Target, a bacterial metal-binding protein: MTQPAKIYHHAYFTNQQIADLIQSQAITIGGNKNLKIYGTLKCKSGKRMKRKNRVFFKSEQDAIACGYRPCGNCMRQAYLNNNSAKTD

Starting nanobody, numbered sequentially along the chain: QVQLQESGGGLVQAGGSLRLSCAASGITFSGNNQAWYRQTPGKQRERIAIIYSDGEIAYVDSVKGRFTISRDDAKNTMYLQMNSLIPEDTAVYYCNLTYDGGAVTYYFWGRGTQVTVSS

All structures and binding effects described here were predicted by computation, and none was measured.

## Design 1: A103V/T105Y/F108Q

Substituting A103V/T105Y/F108Q in the nanobody's CDR3 loop gave a far poorer predicted binder. Originally, binder A103 and T105 formed backbone hydrogen bonds with target H9 and I7, respectively. A103 also rested against target Y12 and F13, T105 hydrogen-bonded to target H9, and binder F108 lay against target P4. The variant could not be placed reliably on the target, and no single substitution could be blamed.

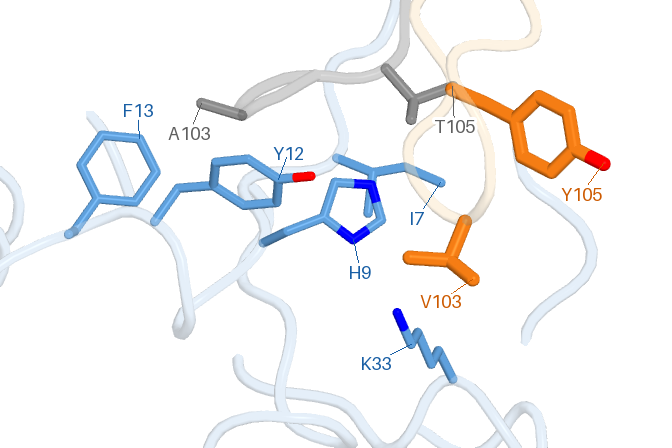
A103V/T105Y laid onto the earlier pose near target I7, H9, Y12 and F13, with old side chains gray, new ones orange and target residues blue. Dashes in these pictures mark polar contacts in a single prediction; the discussion ignores those that don't recur across predictions.

## Design 2: V104I/T105I/Y107W

With V104I/T105I/Y107W, predicted affinity was much lower than at the start. Binder V104 had touched target K6 and Y8, while binder Y107 had bonded to the backbone of target A5 and nestled against A5, I7 and C66. No dependable binding arrangement emerged. Losing the T105 hydroxyl was one possible cause, though this design did not isolate it.

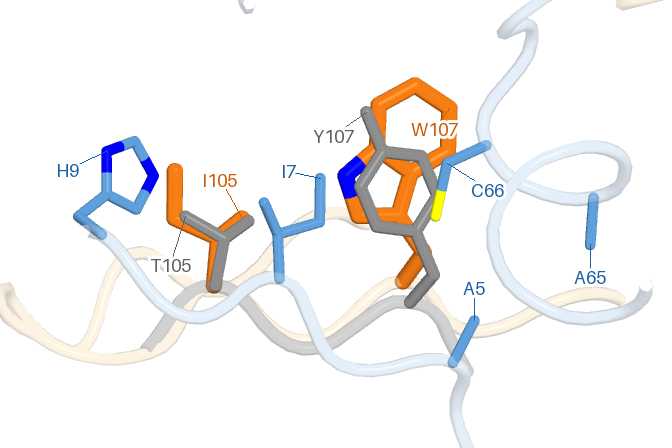
Y107W and T105I beside target A5, I7, H9, A65 and C66.

## Design 3: T28A/Y52K/V104I

T28A/Y52K/V104I strengthened the modelled interaction, and this became the working design. Binder positions 28 in CDR1 and 52 in CDR2 had no consistent contact with the target before or after. I104 met target K6 and Y8 as valine had. Its extra carbon may have fitted them more snugly, but the gain could only be assigned to the substitutions together.

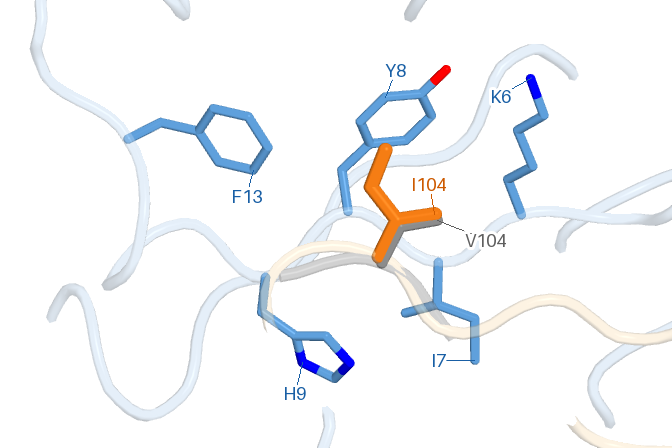
V104I among target K6, I7, Y8, H9 and F13.

## Design 4: T105D

T105D made a far poorer predicted binder than the new working design. Threonine had leaned on target I7 as well as bonding to its backbone and to target H9. With aspartate, the nanobody's placement became uncertain. A charged carboxylate is costly to strip of water and probably suited this partly nonpolar spot badly.

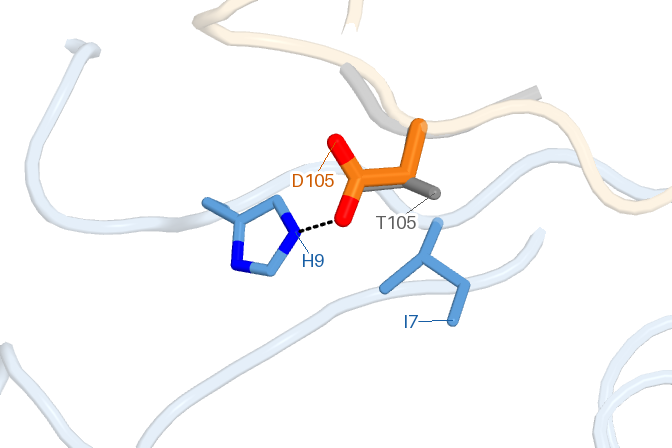
T105D next to target I7 and H9.

## Design 5: I104R

The modelled interaction got much weaker with I104R. Isoleucine had supplied a compact nonpolar surface to target K6 and Y8, and the arginine variant yielded no trustworthy complex. A long, charged side chain may have matched that surface poorly, particularly beside a positive lysine.

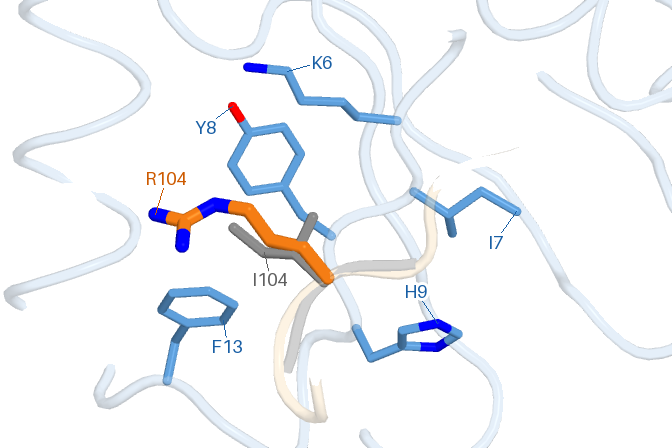
I104R with target K6, Y8 and their neighbours.

## Design 6: A103V/Y106K/Y107L

Combining A103V/Y106K/Y107L left predicted affinity far lower. These substitutions added bulk beside target Y12 and F13, removed the binder's Y106 ring from target P4 and K6, and removed its Y107 ring from target A5, I7 and C66. Crowding or lost aromatic surface could have contributed, but the variant's position was too uncertain to tell.

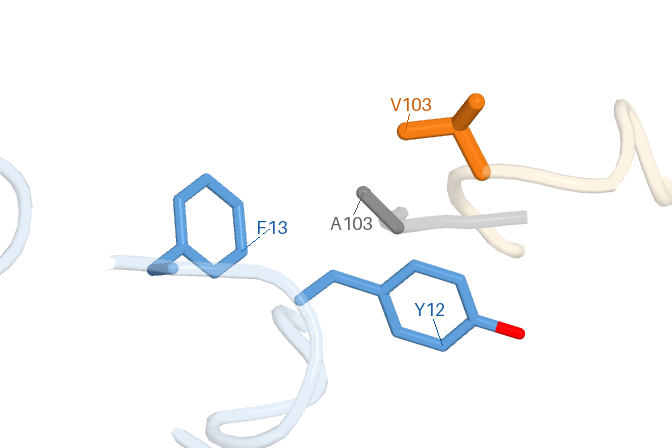
A103V laid onto the earlier pose beside target Y12 and F13.

## Design 7: T105L

T105L produced a much poorer predicted binder. Leucine kept both the backbone hydrogen bond and the nonpolar contact with target I7, but the hydrogen bond to target H9 disappeared. This suggested that hydrophobic contact alone was insufficient here. Threonine offers a hydroxyl, and its branching next to the backbone also favors the extended shape needed to pair with a target strand.

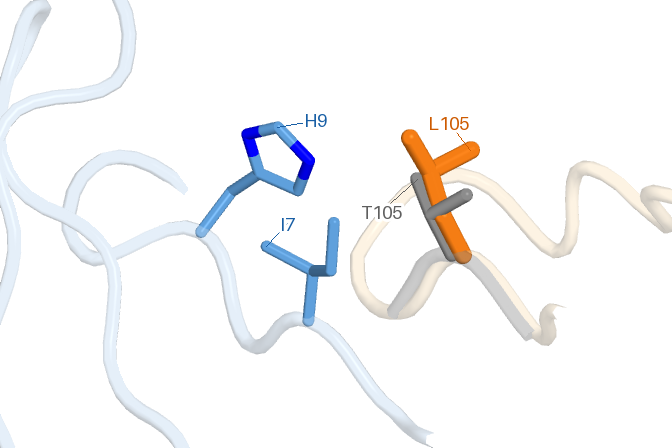
T105L alongside target I7 and H9.

## Design 8: Y107F

Predicted affinity was essentially unchanged by Y107F, so the working design kept tyrosine. Phenylalanine preserved the backbone bond to target A5 and the contacts with target A5, I7 and C66. Since these side chains differ only by a hydroxyl, the ring appeared to be the useful part.

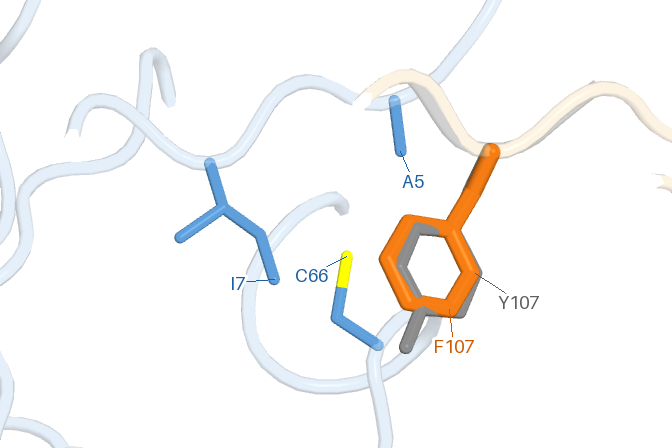
Y107F against target A5, I7 and C66.

## Design 9: Y107Q

Y107Q weakened the modelled interaction. The backbone bond to target A5 survived, but glutamine lost the ring's close fit against target A5, I7 and C66. A flexible polar side chain was probably a poor match for this nonpolar patch. Elsewhere, binder Q44 gained a contact with target R69, which evidently did not compensate.

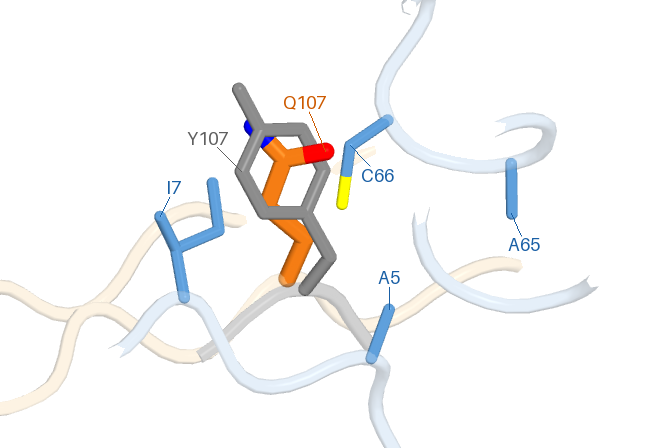
Y107Q near target A5, I7, A65 and C66.

## Design 10: A103P/T105I/Y107L

The A103P/T105I/Y107L variant was a far poorer predicted binder. It had no well-defined position on the target, so any explanation rested on the earlier contacts. Proline lacks the amide hydrogen that binder A103 may have used in pairing with target H9, isoleucine lacks the T105 hydroxyl, and leucine offers no ring to target A5, I7 and C66. These effects could not be separated.

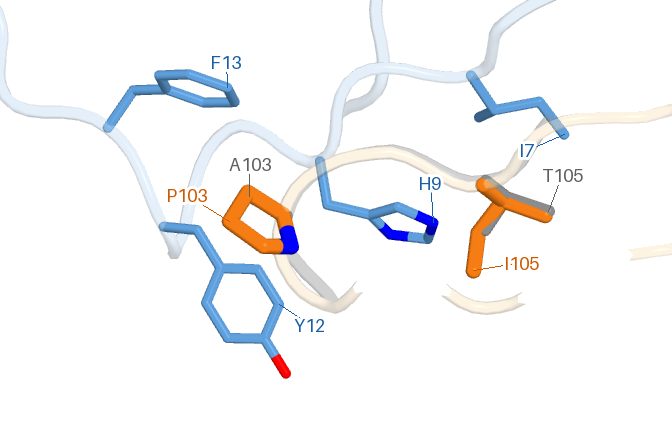
A103P/T105I with target I7, H9, Y12 and F13.

## Design 11: I104S

After I104S, predicted affinity was much lower. No reliable complex was obtained, and small, polar serine would have offered little to cover target K6 and Y8. Together with the arginine result, this pointed to a need for nonpolar bulk at binder position 104.

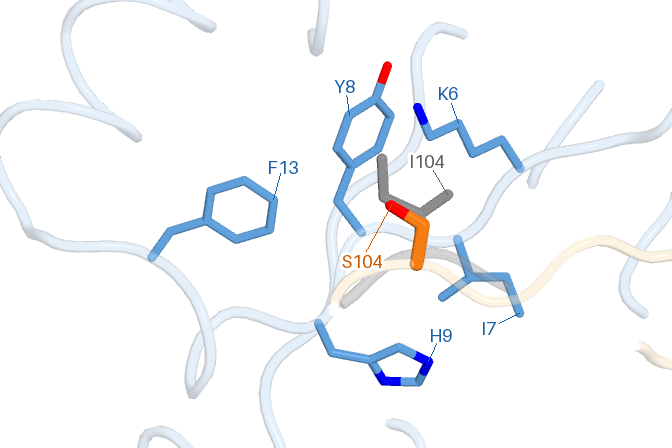
I104S near target K6, Y8 and surrounding residues.

## Design 12: G102P

G102P, also in CDR3, made the modelled interaction far weaker. Glycine had only grazed target H9 and Y12, so those contacts hardly explained why the variant could no longer be placed with confidence. Glycine permits backbone angles that other residues resist, and rigid proline may have distorted the loop.

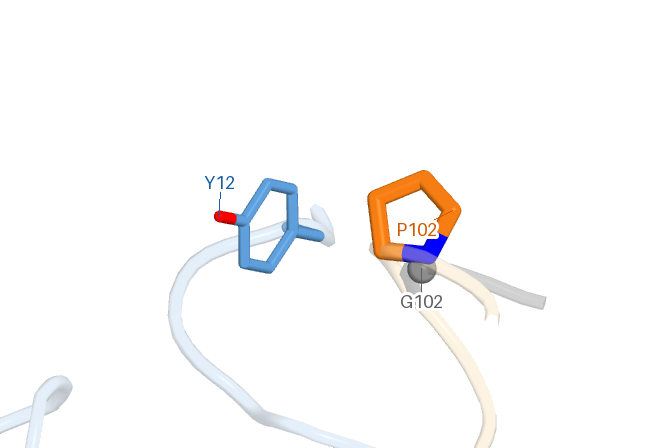
G102P beside target Y12.

## Design 13: Y107S

Y107S gave a poorer predicted binder. Like glutamine, serine held the backbone bond to target A5 while giving up the nonpolar contacts with target A5, I7 and C66. Binder framework residue W109 came to rest against target A65, apparently without making up for the missing ring.

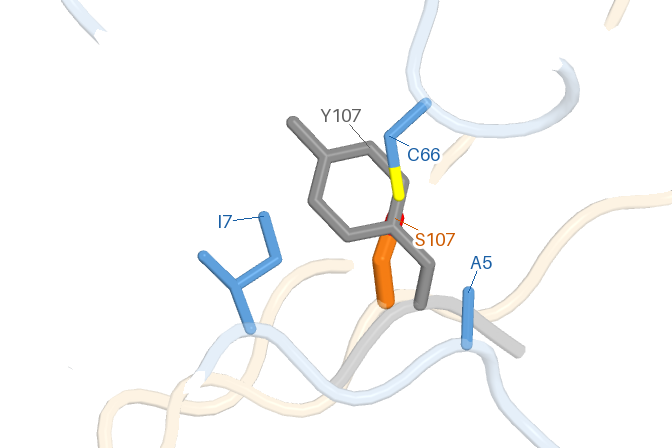
Y107S with target A5, I7 and C66.

## Design 14: T105Y

On its own, T105Y lowered predicted affinity sharply. Threonine's contacts with target I7 and H9 gave way to an uncertain binding arrangement. Tyrosine also has a hydroxyl, but carries it at the far end of a large ring, so the position seemed to require threonine's size and geometry as well as its polarity.

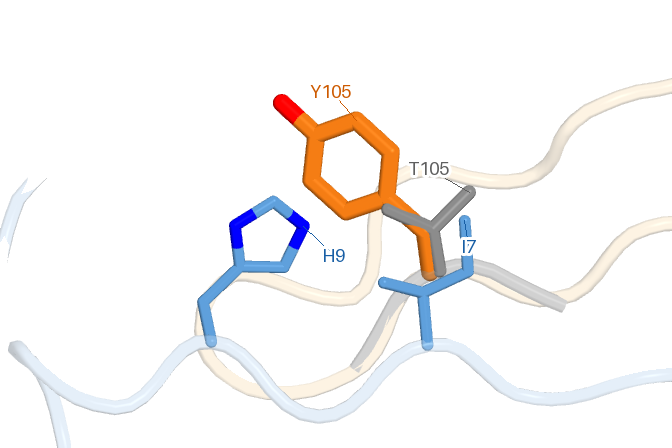
T105Y beside target I7 and H9.

## Design 15: G102F

With G102F, the nanobody was a much poorer predicted binder. A large ring replaced a residue that had only brushed target H9 and Y12, and no convincing complex resulted. As with proline, lost backbone freedom was a plausible cause, and crowding may have added to it.

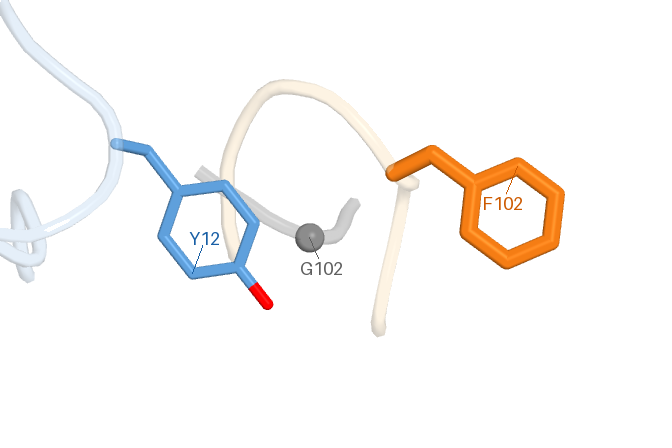
G102F laid onto the earlier pose near target Y12.

## Design 16: Y107W

Y107W raised predicted affinity and was carried into the working design. Tryptophan kept the backbone bond to target A5 and touched the same target residues as tyrosine: A5, I7 and C66. Its broader ring system probably covered that patch more fully. The same substitution had been part of design 2, which showed how a favorable change can be hidden within a combination.

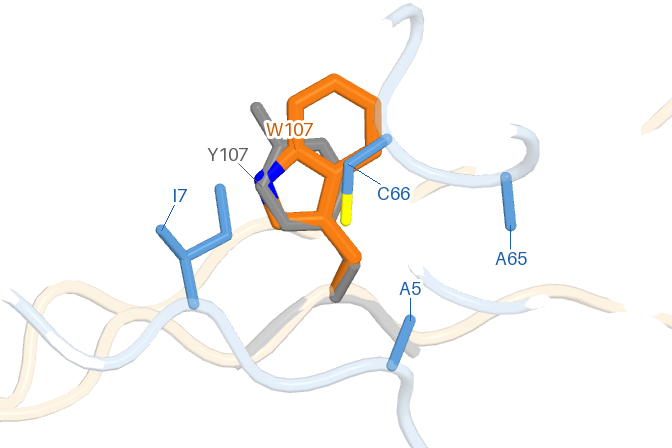
Y107W against target A5, I7, A65 and C66.

## Design 17: G102M

Compared with the updated working design, G102M had a far weaker modelled interaction. Glycine's faint contact with target H9 and Y12 was replaced by no clear mode of binding. Methionine is flexible and unbranched, so the difficulty at this position seemed to extend beyond rigid rings.

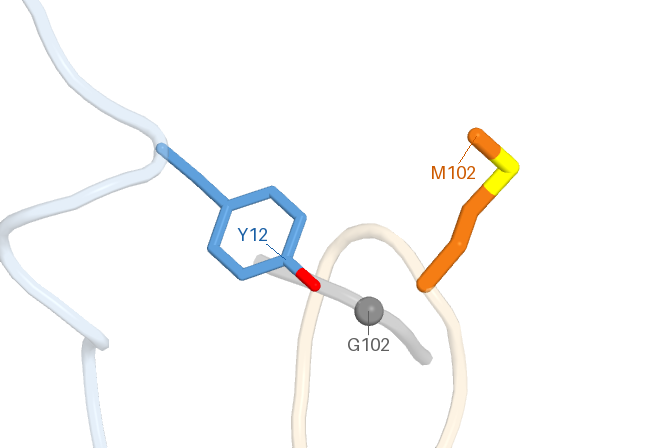
G102M laid onto the earlier pose next to target Y12.

## Design 18: T98V

T98V yielded a better predicted binder, which became the working design. Neither residue made lasting contact with the target from this CDR3 position, so contacts did not explain the gain. Valine replaces threonine's hydroxyl with a methyl group and might have helped support the loop from within the nanobody.

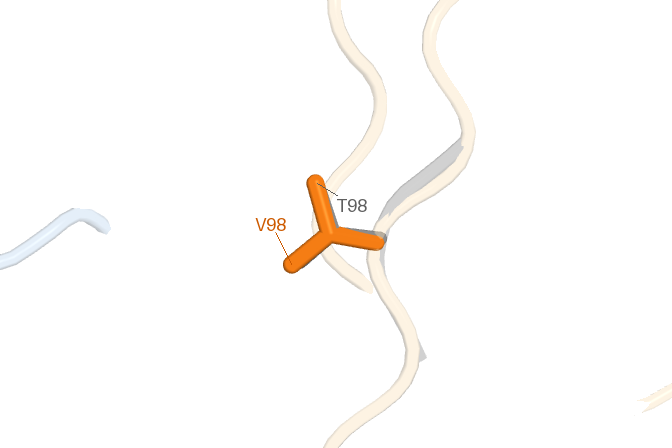
T98V, with no target residue close enough to be drawn.

## Design 19: G102V

Predicted affinity fell steeply with G102V. Valine sat against target Y12, where glycine had made only glancing contact, and binder I104 gained a contact with target F13. Added contact thus did not ensure a stronger modelled interaction. Every replacement tried at binder position 102 fared badly, consistent with a loop that depended on glycine's flexibility or small size.

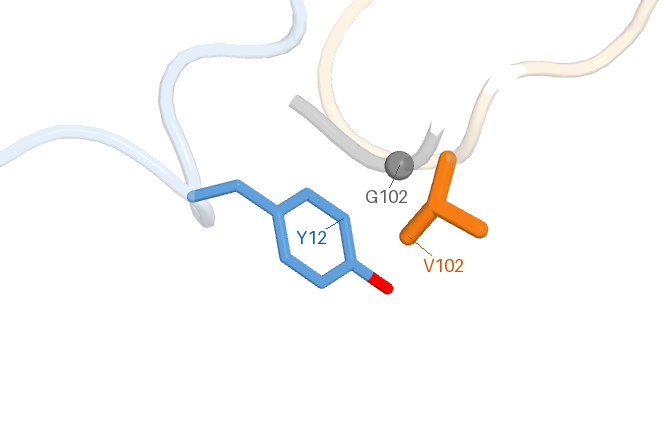
G102V next to target Y12.

## The final design

The best design overall was design 18, a far better predicted binder than the starting nanobody, with a confidently modelled interface.

It carried T28A/Y52K/T98V/V104I/Y107W: QVQLQESGGGLVQAGGSLRLSCAASGIAFSGNNQAWYRQTPGKQRERIAIIKSDGEIAYVDSVKGRFTISRDDAKNTMYLQMNSLIPEDTAVYYCNLVYDGGAITYWFWGRGTQVTVSS

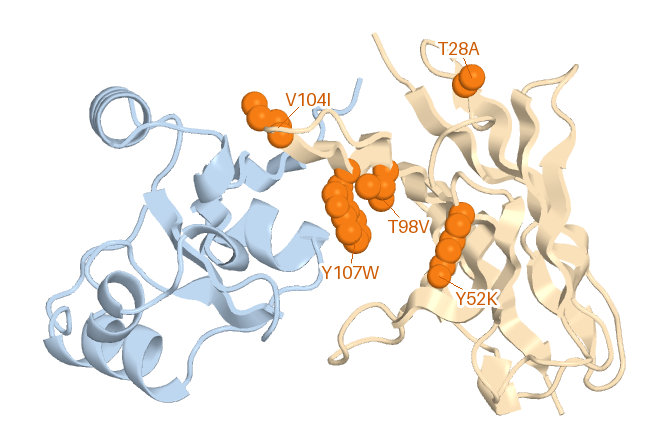
The whole final complex, with the target pale blue, the binder pale orange and the side chains that differ from the start as orange spheres.

## What the predictions favored

Binder residues 103 to 108 of CDR3 carried the interface, running along a target strand. The backbones of A103, T105 and W107 hydrogen-bonded to those of target H9, I7 and A5, respectively. Just beyond them, framework W109 touched target A65 and bonded to its backbone.

The predictions favored threonine at binder position 105, where it both contacted target I7 and bonded to target H9. They favored a branched nonpolar residue at 104, against target K6 and Y8, and a large aromatic residue at 107, over target A5, I7 and C66, with tryptophan the best of those tried. Valine was preferred to threonine at 98. The binder also retained small A103 against target Y12 and F13, and aromatic Y106 and F108 against target P4, although these positions were never varied alone.

By these predictions, a binder should keep G102 and avoid aspartate, leucine or tyrosine at 105, arginine or serine at 104, and polar residues without a ring at 107.